Nanobody designs against an ankyrin repeat domain-containing protein

The target was an ankyrin repeat domain-containing protein from Enterobacterales, possibly a single domain of it: MFMKYTLLQIKDAEMGKDIFECETEADCIKNKYDINKVDQWGRNALFHSDLEKSKWLVKHGINFNLLDNDLMNVLMNIPSNHIDKAQFLIDIGIDLKIFKNNPDKLNNMRSKPVKNLVLNYLNECIKL

The starting nanobody, numbered sequentially along its chain, was: EVQLVESGGGLVQAGGSLRLSCVASGIISKMPVAAWYRQPPGNERDWVATILISEPSEADSVKGRFTVSRDNAKNTLYLQMNSLEPEDTATYYCWDNFNRIWGQGTLVTVSS

Co-folded model of the target and the binder:
């Protein structure tokens, strides 16, 4: 299943929208969507958002360390053309212990450029 | 274990100022994402301000009156509150997004 939408909405706030479909920060604040909502794969909106939306989701307290139902973090699902989102998450301190404790999870990364970004950062931290 | 301790709350007259502090204990010398929330009596906890790395953002209801800032050397998050209004009365909480922990809160009461 490649679509990460939940097809069932427990409660619609307005016009069938939720945090996954919210396109602007102002709309999210106005409608008070549940930022902690997860879809059927255990993923919050951060898993499905571009960089701009990711920034305001984090500003408003989304769990950027959430693991999905397969125990995968958001970095592992980032495609190669969104490496700026991966860099942002590293800059805000996303938890990388999942990779230190389970090196095999690096082989599950969707994007080799993102994998290399994570490896480079981990090597810098080890030198400290 | 990381703990957050807020201080600086109290009773203040409308138009006054307070500065809240949130000191993080333990090993969190870097708090790239930290925030202030408030819970008015009988209401839900509302977002007040976030500092994202070095970029502050404040809720529209407090913009221009409240300023969030951080001193990374002291592991301390601040909320400068000016031109206080009775509707600012609430318990103010510090939030560390990485650890997903709240402080105990500090009560601010603004009298008219």
């Amino acid at each position: 299943m490649f679509m990460k939408y939940t097809l069932l909405q427990i409660k619609d706030a307005e016009m069938g929208k939720d945090i996954f479909e919210c396109e602007t920060e102002a709309d999210c604040i106005k409608n008070k969507y549940d930022i902690n909502k997860v879809d059927q794969w255990g993923r919050n909106a951060l898993f499905h958002s571009d960089l701009e939306k990711s920034k305001w989701l984090v500003k408003h307290g989304i769990n950027f360390n959430l693991l999905d139902n397969d125990l995968m973090n958001v970095l592992m699902n980032i495609p190669s053309n969104h490496i700026d989102k991966a860099q942002f998450l590293i800059d805000i301190g996303i938890d990388l212990k999942i990779f230190k404790n389970n090196p095999d999870k690096l082989n599950n990364m969707r994007s080799k450029p993102v994998k290399n970004l994570v490896l480079n950062y981990l090597n810098e931290c080890i030198k400290l | 274990e990381v703990q957050l301790v807020e201080s600086g709350g109290g009773l203040v007259q409308a138009g006054g100022s307070l500065r809240l502090s949130c000191v993080a204990s333990g090993i969190i010398s870097k708090m790239p994402v930290a925030a202030w929330y408030r819970q008015p009596p009988g209401n839900e906890r509302d977002w007040v301000a976030t500092i994202l790395i070095s970029e502050p953002s404040e809720a529209d209801s407090v913009k221009g009156r409240f300023t969030v800032s951080r001193d990374n050397a002291k592991n301390t998050l601040y909320l400068q509150m000016n031109s206080l209004e009775p509707e600012d009365t609430a318990t103010y909480y510090c939030w560390d997004n990485f650890n997903r922990i709240w402080g105990q809160g500090t009560l601010v009461t603004v009298s008219s």

All structures were computed rather than measured, so every effect on binding is a prediction.

With Ser57→Gly introduced into the binder, binding was predicted to weaken. Ser57, in CDR2, had hydrogen-bonded to and rested against Lys59, a helix residue of the target, whereas glycine only grazed it. Losing the hydroxyl and loosening the backbone may both have contributed. The starting design remained the parent sequence, the best so far and the basis for the next replacement.

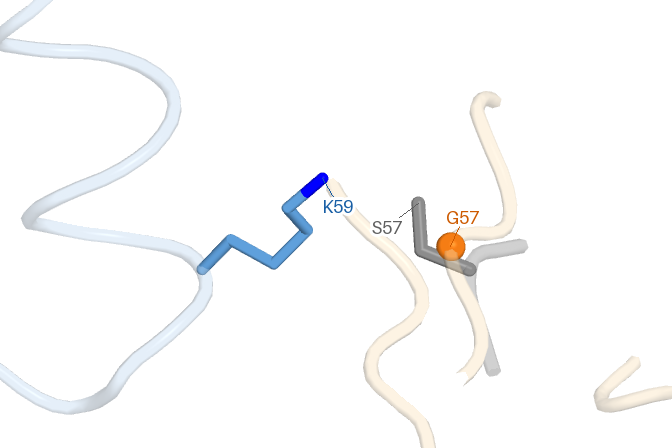
Ser57→Gly beside target Lys59, with the old side chain in gray, the new one in orange and target residues in blue. Each close-up shows one of several predicted models, with close polar atoms joined by dashes; the text follows the consensus of the predictions, so the two can differ.

Asn97→Arg left the parent sequence as by far the better predicted binder. In CDR3, Asn97 had hydrogen-bonded to the backbone of target Val58 and Ile62 while lying against Gly61 and Phe64. With arginine, no reliable binding pose emerged. A long, charged side chain probably could not fit so close to the target's main chain.

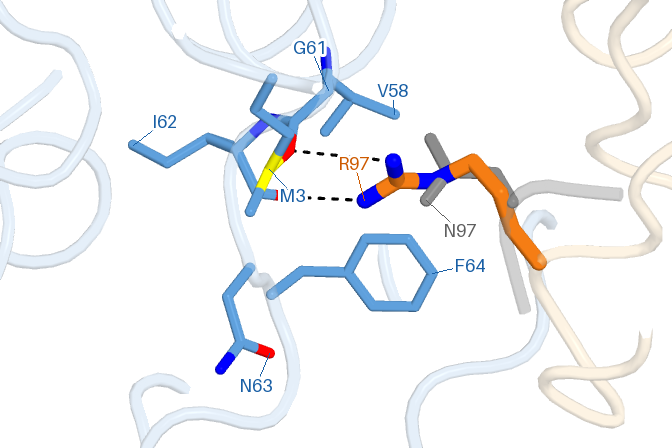
Asn97→Arg with target Val58, Gly61, Ile62, Asn63 and Phe64.

The Asn97→Arg + Phe98→Tyr variant was expected to bind far less tightly than the parent sequence. The binder's Phe98 had lain against target Phe64, Gly93 and Asp95, and its backbone had hydrogen-bonded to Asn65. The new complex could not be placed with confidence. Because Arg97 had done the same alone, this design said little about tyrosine.

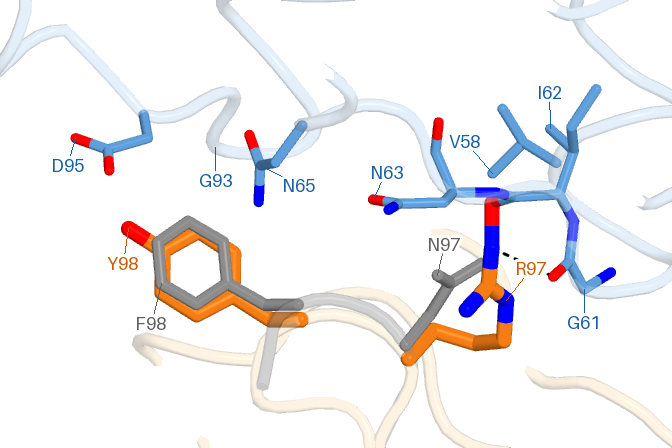
Asn97→Arg + Phe98→Tyr with target Val58, Gly61, Ile62, Asn65, Gly93 and Asp95.

Introducing Ser57→Glu weakened predicted binding. Glutamate kept contact with target Lys59 and exchanged serine's hydrogen bond for a salt bridge, so the contacts alone did not explain the decline. Pairing flexible, charged side chains can cost more in lost motion and hydration than it returns, which may have happened here. Serine was retained.

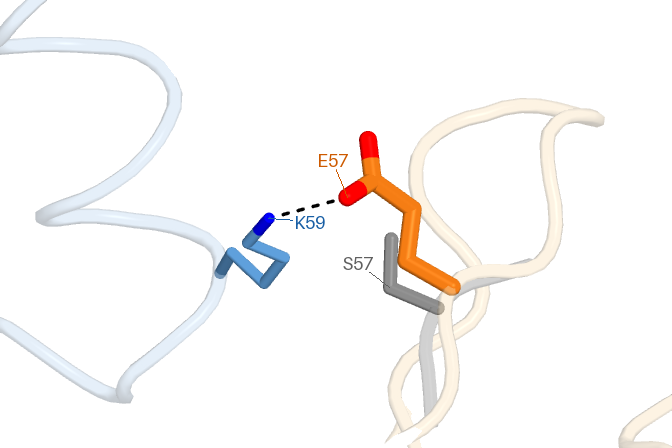
Ser57→Glu beside target Lys59.

After Arg100→Asn, the parent sequence was the better modelled binder by a wide margin. Arg100, in CDR3, had reached a target loop, hydrogen-bonding to the backbone of Gly61 and Ile62 and leaning on Asn63. The asparagine design had no dependable pose. Asparagine can also donate hydrogen bonds, but it probably lacked the reach to make these.

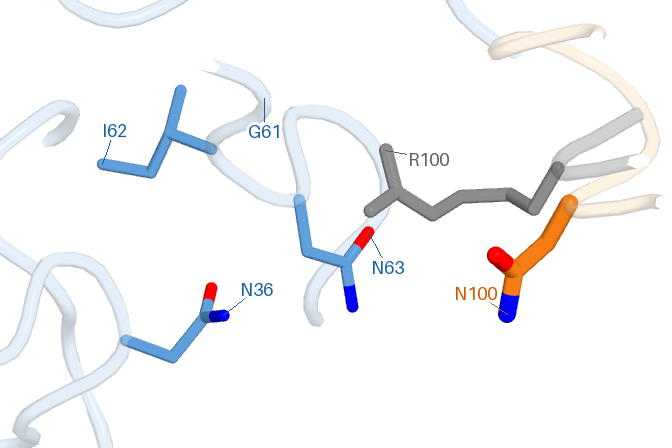
Arg100→Asn with target Asn36, Gly61, Ile62 and Asn63.

Taken alone, Leu52→Ile was predicted to bind more tightly than the parent sequence. In CDR2, leucine had touched target Phe88, whereas isoleucine settled against Lys59. The binder's Phe98 also gained packing against target Asn65. Isoleucine is just as large but branches nearer the backbone, a shape that may have better suited the hydrocarbon stem of the lysine. This design became the parent sequence.

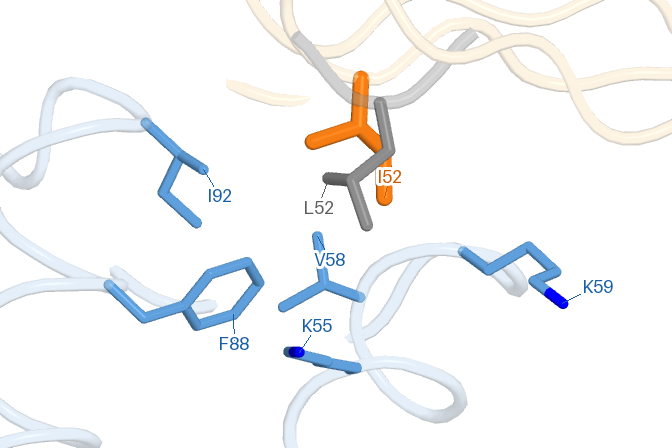
Leu52→Ile with target Lys55, Val58, Lys59, Phe88 and Ile92.

When Val33→Leu was introduced, predicted binding weakened sharply. Val33, in CDR1, had nestled against a hydrophobic patch formed by target Val58, Phe64 and Ile92. With leucine, the binder found no convincing position. The chemistry was still nonpolar, so the likely difficulty was extra length and different branching in a snug space. Valine stayed.

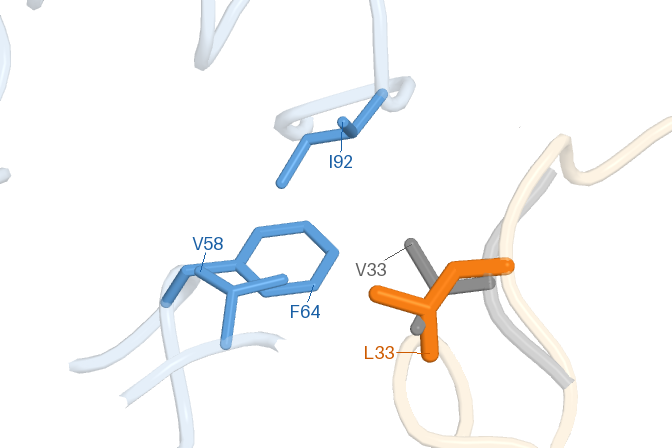
Val33→Leu with target Val58, Phe64 and Ile92.

With Met31→Arg + Ser54→Asp, the new design outperformed the parent sequence as a predicted binder. Neither position, in CDR1 and CDR2 respectively, touched the target consistently before or after. Elsewhere, the binder's Val33 lost contact with target Phe64, and Arg100 lost its hydrogen bond to the Ile62 backbone. The contacts therefore did not account for the gain, and neither replacement could be credited separately. Both were carried forward.

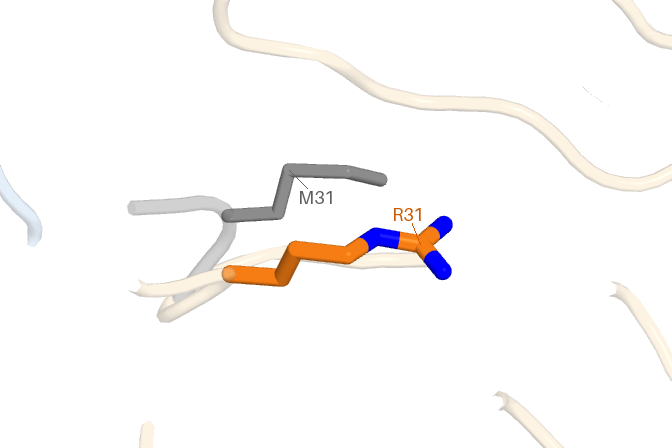
Met31→Arg, with no target residue close enough to be drawn.

The Phe98→Trp variant was expected to bind about as tightly as the parent sequence. Phenylalanine had rested on target Phe64, Gly93 and Asp95. Tryptophan kept Phe64 and Asp95, added Asn65 and hydrogen-bonded to the Gly93 backbone. The site evidently had room for a larger ring, but the added contacts brought no clear benefit, and the replacement was not kept.

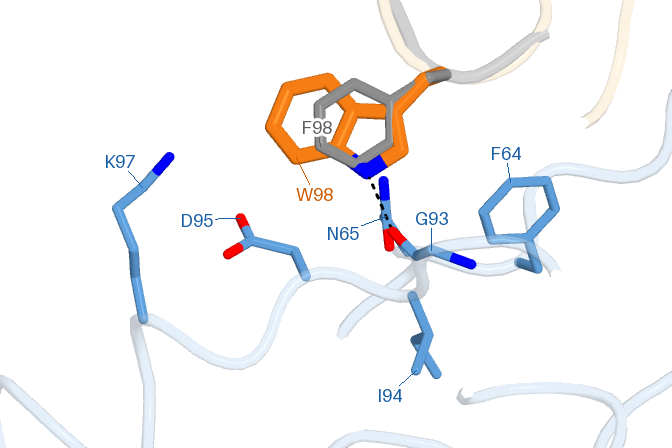
Phe98→Trp with target Phe64, Asn65, Gly93 and Asp95.

Putting Pro32→Tyr + Asn97→Trp into the binder greatly weakened predicted binding. Pro32, in CDR1, had sat against target Ile92, while Asn97 had touched Gly61 and Phe64 and hydrogen-bonded to the Ile62 backbone. No trustworthy pose remained. Crowding by tryptophan would agree with the earlier arginine result, although tyrosine could also have been responsible.

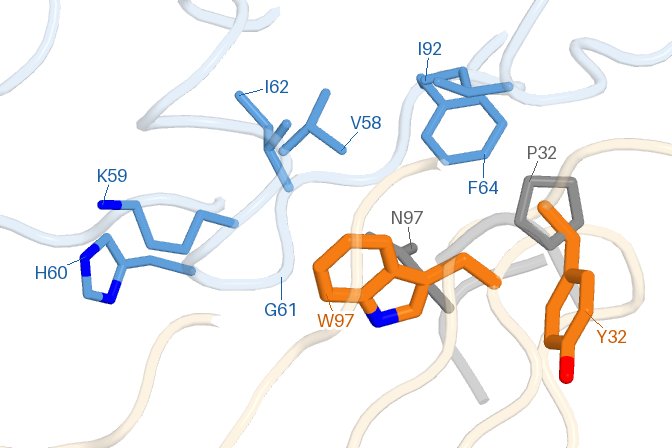
Pro32→Tyr + Asn97→Trp with target Val58, Gly61, Ile62, Phe64 and Ile92.

With Asn97→Gly, the design roughly matched the parent sequence as a modelled binder. Glycine gave up asparagine's contacts with target Gly61 and Ile62 and merely brushed Phe64. Meanwhile, the binder's Val33 regained target Phe64, Arg100 again bonded to the Ile62 backbone, and the Phe98 backbone bonded to Asn65. Framework Tyr37 lost its hydrogen bond to the target's His60 backbone. These shifts may have balanced out, suggesting that position 97 needed compactness more than a particular bond. Asparagine was retained.

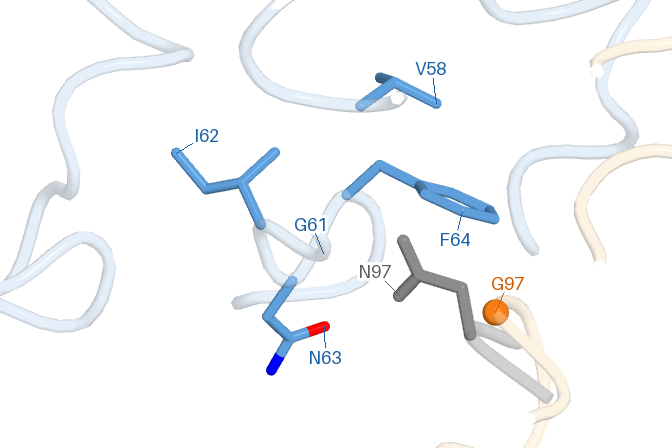
Asn97→Gly with target Val58, Gly61, Ile62, Asn63 and Phe64.

On its own, Phe98→Asn was predicted to bind more tightly than the parent sequence. The ring's contacts with target Phe64, Gly93 and Asp95 gave way to a hydrogen bond with the backbone of Ile92, and the binder's Val33 recovered its contact with Phe64. Since tryptophan had also made a backbone hydrogen bond without benefit, the smaller side chain may have mattered by letting neighboring residues seat better. This design became the parent sequence.

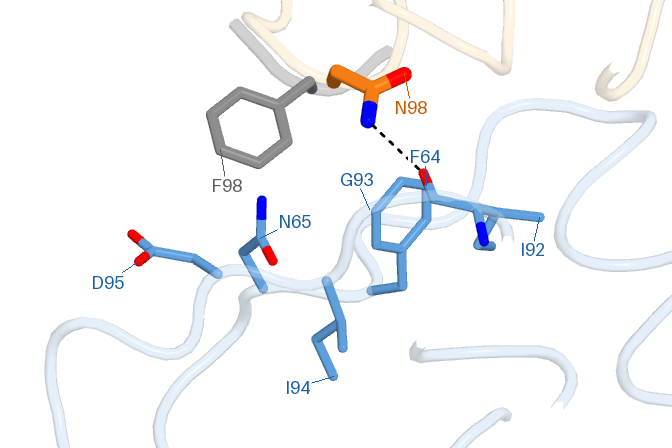
Phe98→Asn with target Phe64, Asn65, Ile92, Gly93 and Asp95.

Introducing Pro32→Asn left predicted binding about the same. Asparagine made only glancing contact with target Ile92, where proline's ring had packed. However, the binder's Arg31 now touched target Asp91, and Asn98 touched Phe64, perhaps making up the difference. Proline thus appeared dispensable, but it stayed in the parent sequence.

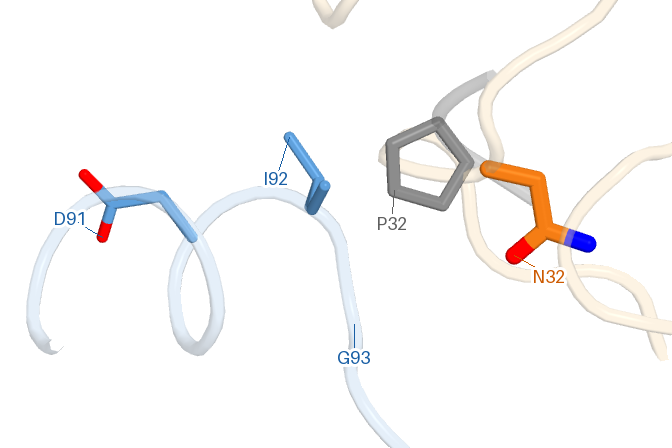
Pro32→Asn with target Asp91, Ile92 and Gly93.

Thr50→Met left the parent sequence as much the better predicted binder. Thr50, in CDR2, had pressed against target Lys59 and hydrogen-bonded to its backbone. The methionine design yielded no credible pose. Methionine is longer and has no hydroxyl, so it plausibly both removed the bond and crowded the helix.

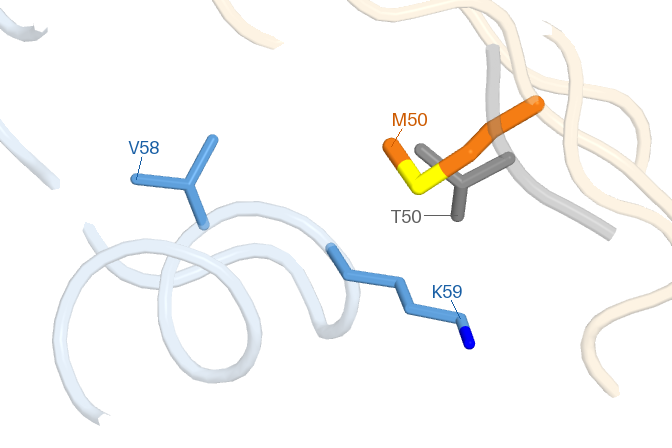
Thr50→Met with target Val58 and Lys59.

Taken alone in the current parent sequence, Asn97→Arg was again expected to bind far less tightly. Asparagine had touched target Gly61 and bonded to the Ile62 backbone. This time arginine could be placed, lying against Gly61 and Phe64 and bonding to the Gly61 backbone instead. These reasonable-looking contacts did not explain so large a loss, though strain from fitting a long side chain remained a possibility.

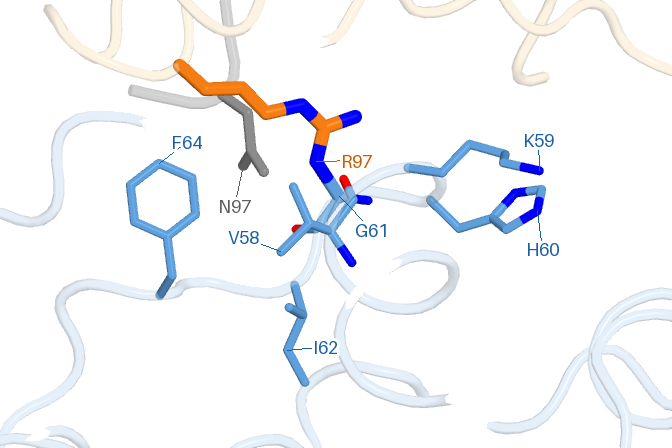
Asn97→Arg with target Val58, Gly61, Ile62 and Phe64.

With Pro32→Glu + Asn98→Asp introduced, predicted binding fell steeply. The binder adopted a different pose, and both positions lost their contact with target Ile92. Glu32 only skimmed target Leu119, and Asp98 had no consistent partner. Aspartate cannot donate asparagine's side-chain hydrogen bond, and either new carboxylate might have been repelled by target Asp91 or Asp95, but their effects could not be separated. Neither was kept.

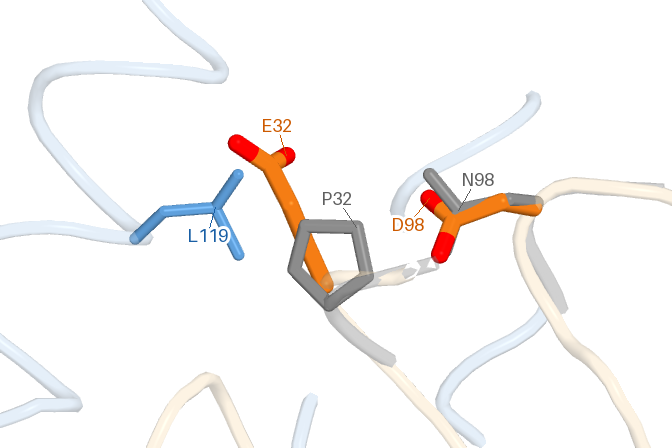
Pro32→Glu + Asn98→Asp with target Leu119, showing the old binder laid onto the new pose.

The best design overall combined Met31→Arg + Leu52→Ile + Ser54→Asp + Phe98→Asn. It was predicted to bind far better than the starting nanobody, with a confidently modelled interface.

Its sequence was: EVQLVESGGGLVQAGGSLRLSCVASGIISKRPVAAWYRQPPGNERDWVATIIIDEPSEADSVKGRFTVSRDNAKNTLYLQMNSLEPEDTATYYCWDNNNRIWGQGTLVTVSS

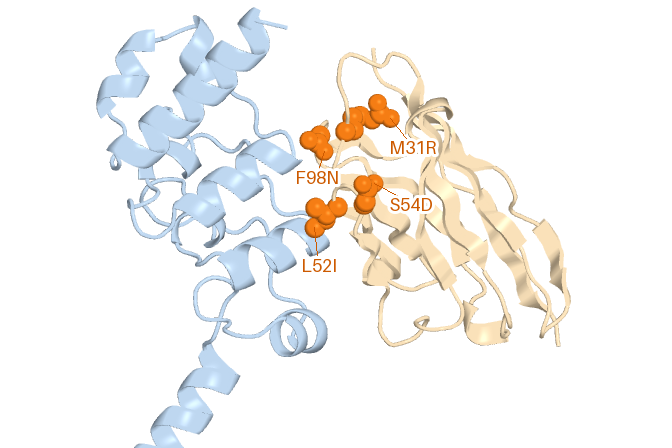
The final complex, with the target in pale blue, the binder in pale orange and side chains that differ from the start as orange spheres.

Overall, the predictions favored compact nonpolar side chains over the target's Val58, Phe64 and Ile92. Binder Val33 covered this patch, with Pro32 and Ile53 also against Ile92, and Ile52 against Val58 and Lys59. Around target Lys59, they favored short hydroxyl side chains at binder positions 50 and 57, although Ser57 showed only packing in the final complex. Framework Trp47 and Tyr37, neither of which was varied, met target Lys59 and His60.

The target's backbone supplied the hydrogen-bond partners. Here the predictions favored the long reach of binder Arg100 toward Gly61 and Ile62, asparagine over an aromatic ring at position 98, and a small residue, asparagine or glycine, at 97. Arg31 and Asp54 were favored as a pair, for no evident structural reason. The changes to avoid, on these predictions, were longer side chains at binder positions 33, 50 and 97, a shorter one at 100, glycine or glutamate at 57, and acidic residues together at 32 and 98.